Designing a minibinder for an AIG2-like protein

The binder covers a surface made largely of loops, where hydrophobic side chains lie among several aspartates, with short stretches of strand and helix alongside. This surface belongs to the target, an AIG2-like family protein from Planctomycetaceae.

Target sequence, possibly one domain of the protein: MSGLRNYFAYGSNLHPERLESRIGACEIIGVARLESAVLCFHKVGLDCSGKCDIVFREKETLGVWGVVYQISSEQKNILDQHESLGAGYQILETSVVTRQQQVLPVYTYQAMLDFIDPSLKPFDWYHELVLQGALFHGFSPDYLAQLQGISRMPEHNPERAATHQRLLKTIRDSLKTDPAE

Starting binder, 73 residues: GLLEEIKDKPRGFQRIILAQYLIDKLNLPPEEFLEKMPEELRQLMESEGASEEEIEETIEEVRAIILARPEGA

Every structure and binding outcome here is computed, and none is measured. Each round mutates the incumbent, the best binder so far, and its mutations carry forward only if the variant takes the incumbent's place. Residues belong to the binder unless marked as the target's.

1. I16, in helix 2, rests against target V44, L46 and F115. What does I16V do? Result: The predicted effect is negative, and the starting design stays. The variant cannot be placed reliably on the target. Valine is one carbon smaller and probably fills this hydrophobic patch less well.

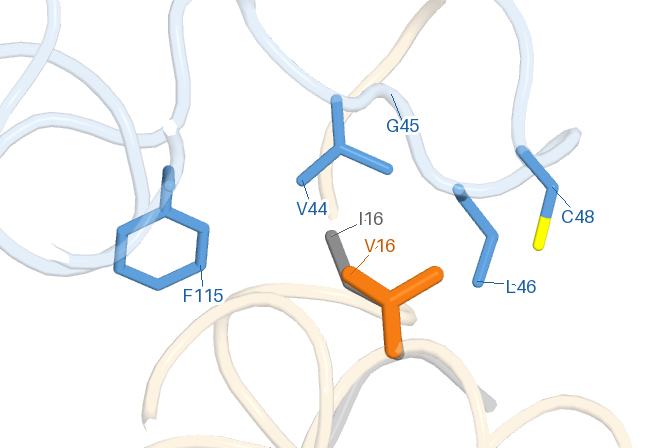
I16V, with the old side chain gray, the new one orange, and target residues including V44, L46 and F115 blue. Only one of the repeated predictions is pictured each time, with dashes for its possible hydrogen bonds; some don't hold up in repeat predictions, and the text doesn't count them.

2. In helix 2, F13 contacts target V44, C48, D117 and L120 and shares a backbone hydrogen bond with target D114, while Q20 hydrogen-bonds to the backbone of target L46. How does F13V/Q20N fare? Result: The pair is expected to help and gives a new incumbent. V13 keeps the backbone bond and meets target V44, F115 and D117, while N20 lies against target C48. Smaller side chains may seat the helix better, though this round cannot divide the credit.

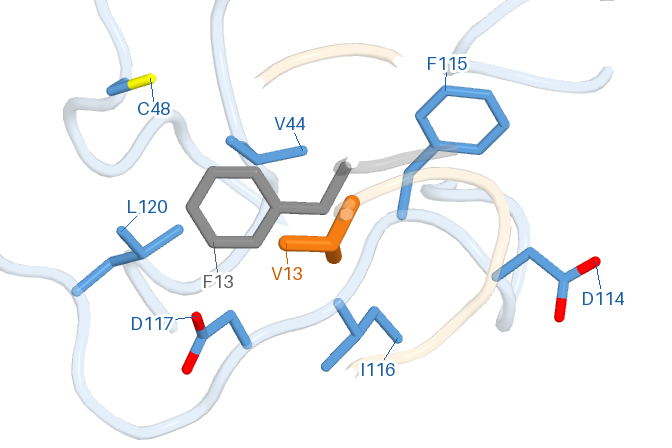
F13V among target V44, C48, D114, F115 and D117.

3. In helix 4, I65 grazes target L46, A87 and F115, and A68 sits against target S84. What follows from I65L/A68L? Result: The predicted effect is strongly negative. L65 settles against target A87 and F115, but L68 only brushes target Q81, S84, L85 and A87. The leucines may shift how the helix lies, and either could be responsible.

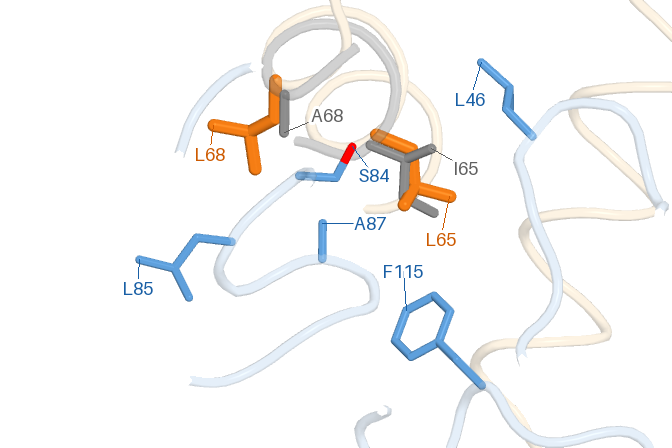
I65L/A68L beside target L46, S84, A87 and F115.

4. G12, in helix 2, shares a backbone hydrogen bond with target D114, while P30, in helix 3, has no lasting target contact. What about G12Q/P30E? Result: The pair is expected to hurt badly. No dependable binding arrangement emerges. A side chain at position 12 may obstruct the close approach of the backbones, although P30E could also contribute.

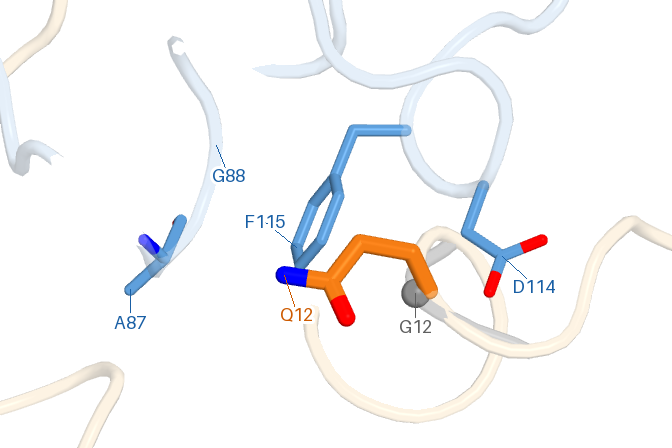
G12Q laid onto the incumbent's pose, near target A87, D114 and F115.

5. Loop residue P10 leans on target D114, and A68 on target S84. How does P10K/A68N compare? Result: The predicted effect is about neutral, so the incumbent stays. K10 still contacts target D114, and N68 skims target Q81, S84 and A87. Both changes may be tolerated, or their effects may cancel.

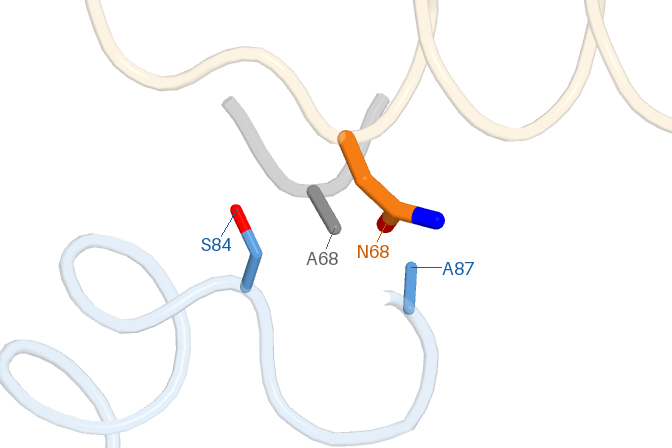
A68N beside target S84 and A87.

6. I16 contacts target V44, L46 and F115, N20 meets target C48, and I65 lightly touches target L46, A87 and F115. What does I16F/N20L/I65L do? Result: A large negative effect is predicted, and the binder's placement becomes uncertain. Phenylalanine may crowd the hydrophobic patch, and leucine lacks asparagine's polar amide, but the causes cannot be separated.

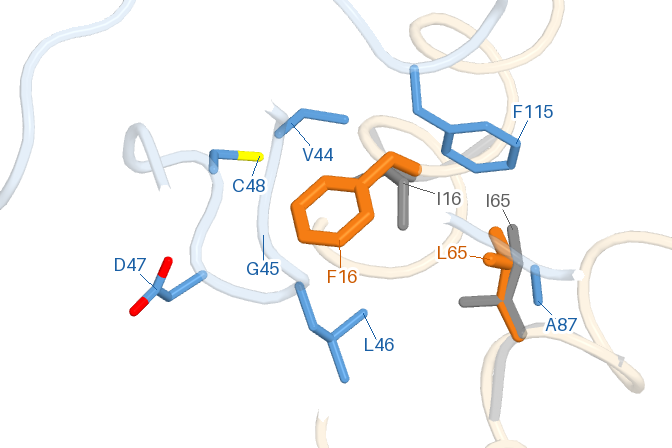
I16F/I65L laid onto the incumbent's pose, with target V44, L46, A87 and F115.

7. P10 contacts target D114, I65 skims target L46, A87 and F115, and loop residue G72 grazes target R22. What comes of P10Y/I65F/G72D? Result: These mutations are expected to hurt greatly. The complex cannot be modelled with confidence. The new aromatic rings may be hard to accommodate, though the added charge could matter too.

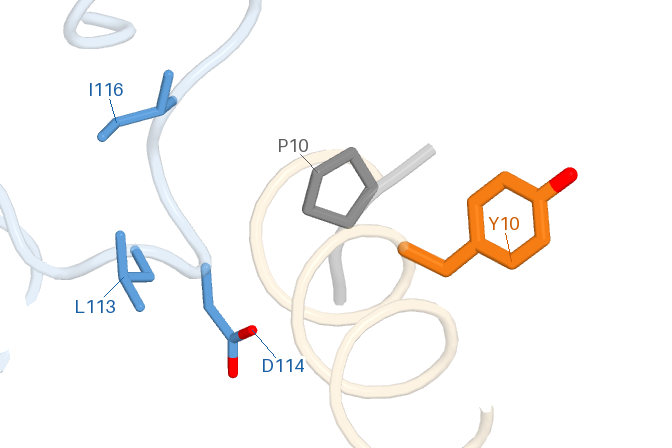
P10Y laid onto the incumbent's pose, near target L113, D114 and I116.

8. D24, in helix 2, makes no consistent contact with the target. Does D24E change anything? Result: The predicted effect is positive, and the variant becomes the incumbent. E24 just reaches target N157, which seems too little to explain the gain. Glutamate favors helices more than aspartate does, so it may steady helix 2.

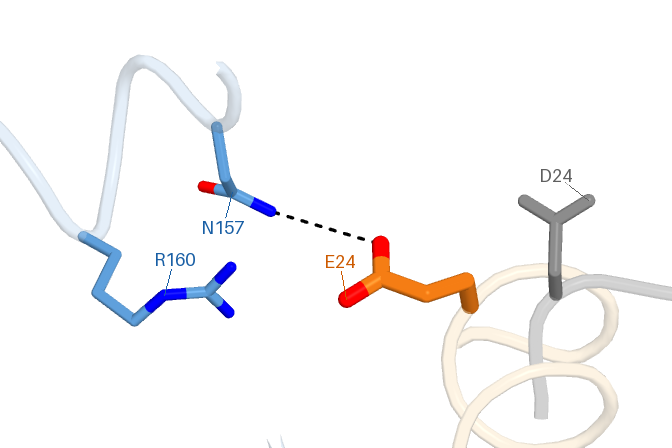
D24E near target N157 and R160.

9. G12 bonds to the backbone of target D114. In the binder's tail, P70 rests on target H82 and A73 has no regular partner. How does G12M/P70A/A73I fare? Result: The predicted effect is strongly negative, with no reliable placement. As in round 4, losing the glycine is a plausible cause, but it is not isolated here.

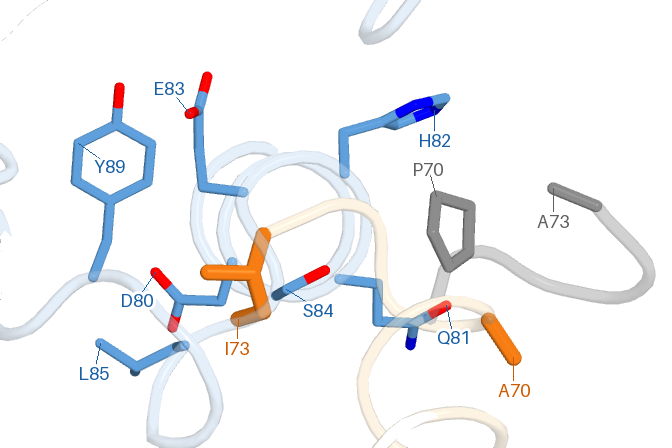
P70A/A73I laid onto the incumbent's pose, near target Q81, H82 and E83.

10. P10 lies against target D114, and E24 brushes target N157. What happens with P10L/E24R? Result: The pair is expected to hurt severely. No trustworthy complex is found. Leucine may loosen a loop that proline stiffens, or the new arginine may be repelled by nearby target R160.

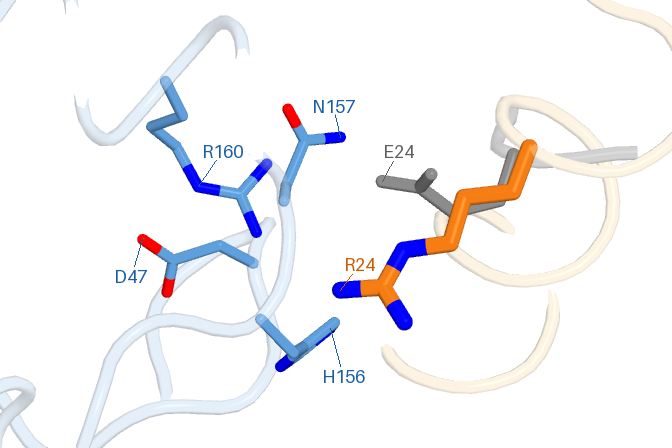
E24R laid onto the incumbent's pose, with target D47, H156, N157 and R160.

11. Loop residue K9 forms a salt bridge with target D117, and P70 contacts target H82. In this incumbent, N20 both touches target C48 and hydrogen-bonds to the backbone of target L46. What does K9Y/N20R/P70T do? Result: The predicted effect is large and negative. Y9 loses the salt bridge, R20 contacts target L46 and C48 without the hydrogen bond, and V13 leaves target D117. T70 hydrogen-bonds to target R18 and R22 and rests on target R22 and H82. Elsewhere, I65 meets target L46, R69 meets target H82, and the G72 backbone bonds to target S12. These gains apparently cannot repay the losses in and around helix 2.

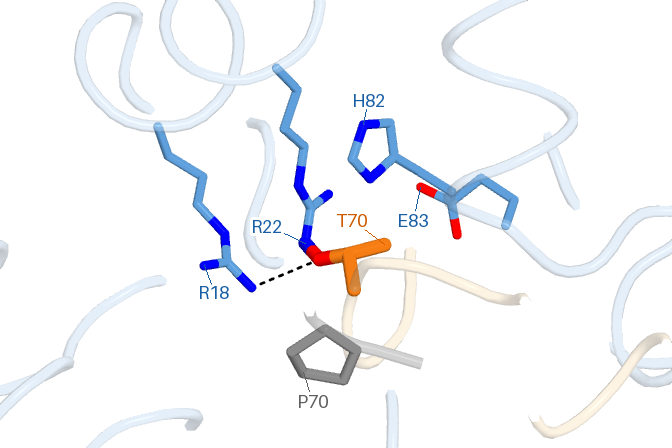
P70T with target R18, R22 and H82, the old binder laid onto the new pose.

12. N20 bonds to the backbone of target L46 and touches target C48. What is the effect of N20Q, which restores the starting residue? Result: It is expected to hurt. Q20 keeps the contact with target C48 but loses the hydrogen bond. Glutamine made that bond in the starting design, so the shorter amide probably suits the way the helix now sits.

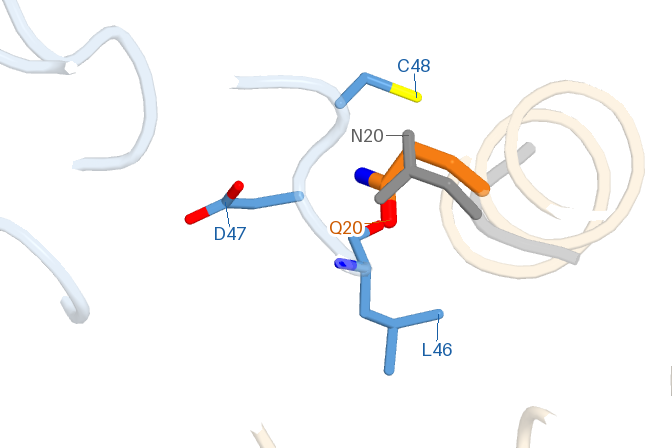
N20Q beside target L46, D47 and C48.

13. Along helix 2, G12 bonds to target D114, I16 contacts target V44, L46 and F115, and I23 leans on target L46. How does G12M/I16A/I23L compare? Result: A strongly negative effect is predicted, and the binder finds no convincing position. Adding bulk at position 12 while removing it at 16 may spoil the fit, and the part played by I23L is unknown.

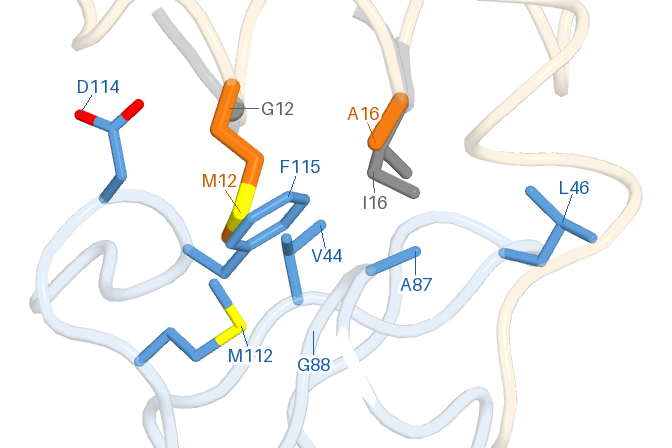
G12M/I16A laid onto the incumbent's pose, with target V44, L46, D114 and F115.

14. P10 rests on target D114. What does P10Y do alone? Result: It is expected to hurt greatly, leaving no reliable model of the complex. This mutation could therefore account for round 7. Since lysine appeared tolerable in round 5, the bulky ring is a likelier problem than the loss of proline alone.

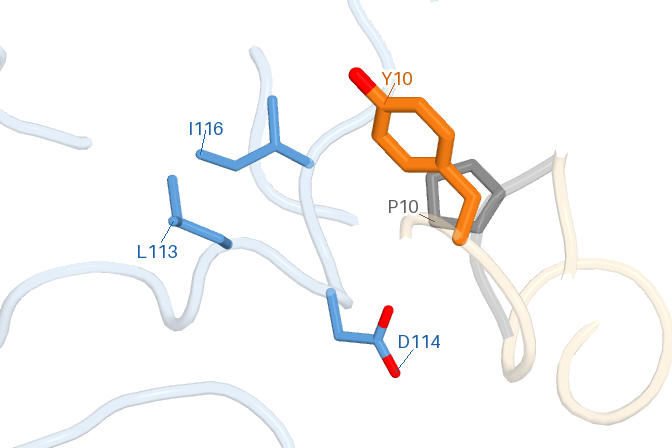
P10Y laid onto the incumbent's pose, beside target L113, D114 and I116.

15. I16 covers target V44, L46 and F115, while N20 engages target C48 and the backbone of target L46. What follows from I16W/N20I? Result: The predicted effect is sharply negative. The binding arrangement is uncertain. Tryptophan may be too large for the patch, and an isoleucine side chain cannot supply asparagine's hydrogen bond.

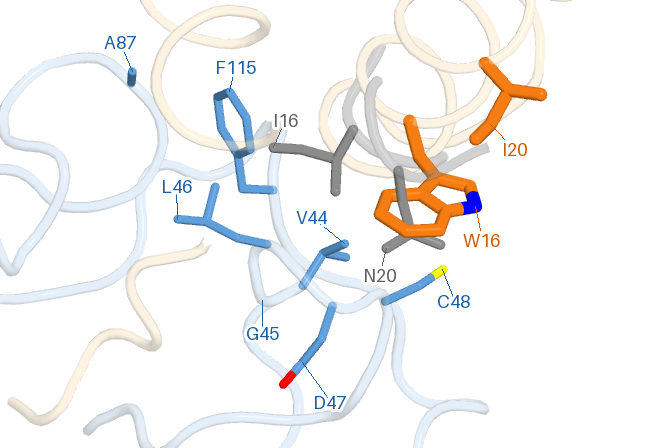
I16W/N20I among target V44, L46, C48 and F115.

16. A64, in helix 4, and A73 lack stable target contacts, while P70 touches target H82. How does A64K/P70A/A73I fare? Result: The combination is expected to help and becomes the incumbent. K64 hydrogen-bonds to the backbone of target G86, V13 gains target I116, and neither A70 nor I73 holds a contact. Lysine's long reach may explain the gain, but no variant tests it alone.

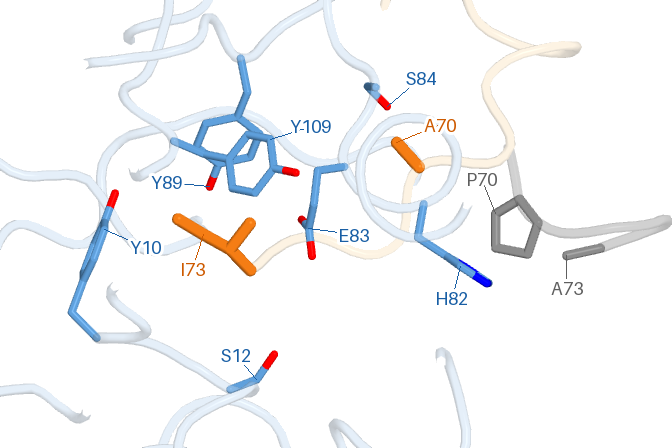
P70A/A73I near target H82, E83 and S84, the old binder laid onto the new pose.

17. G12 shares its backbone hydrogen bond with target D114. What does G12M do by itself? Result: The predicted effect is strongly negative. M12 lies against target D114 and F115 but loses the bond. The R11 backbone now bonds to target D114, and V13 loses target I116. A side chain here probably pushes the backbones out of register, which fits rounds 4, 9 and 13.

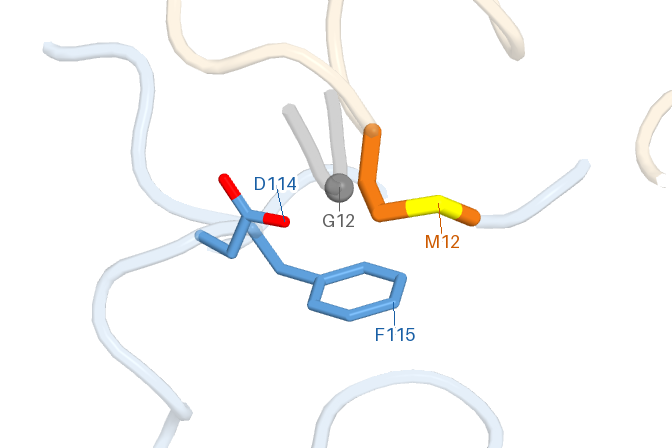
G12M beside target D114 and F115.

18. A19, in helix 2, has only a glancing contact with target L46. What comes of A19G? Result: The mutation is expected to hurt. G19 makes no lasting contact. Glycine removes a methyl group from the edge of the interface, and its flexibility probably weakens the helix.

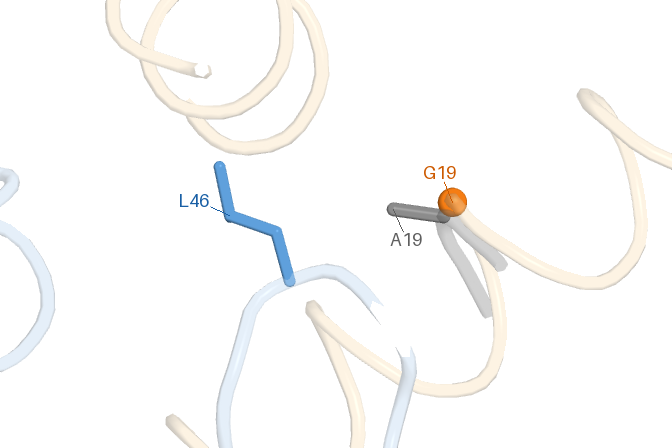
A19G beside target L46.

The best design is the incumbent from round 16, carrying F13V/Q20N/D24E/A64K/P70A/A73I. Relative to the start, the predicted effect is strongly positive, and the interface is modelled with confidence.

Final sequence: GLLEEIKDKPRGVQRIILANYLIEKLNLPPEEFLEKMPEELRQLMESEGASEEEIEETIEEVRKIILARAEGI

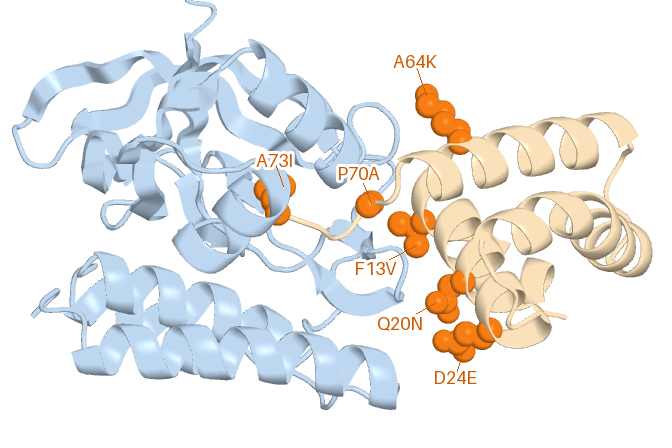
The final complex, with the target pale blue, the binder pale orange, and side chains that differ from the start as orange spheres.

Against this target, the predictions favor an interface carried mainly by helix 2. Glycine at 12 and a compact valine at 13 make backbone bonds with target D114, and isoleucine at 16 fits target V44, L46 and F115. A short amide at 20 bonds to the backbone of target L46, a residue also covered by the hydrophobic I23 and I66. Around this core, the favored design has lysine at 9 opposite target D117, proline at 10, helix-friendly alanine at 19 and glutamate at 24, and lysine at 64 reaching target G86, though the two lysines were never varied alone.

The predictions argue against a side chain at 12, tyrosine at 10, a smaller residue at 16, glycine at 19 and a longer amide at 20. Less directly, they also disfavor aromatic rings at 16, hydrophobic residues at 20, and trading the polar contacts around helix 2 for new ones in the tail.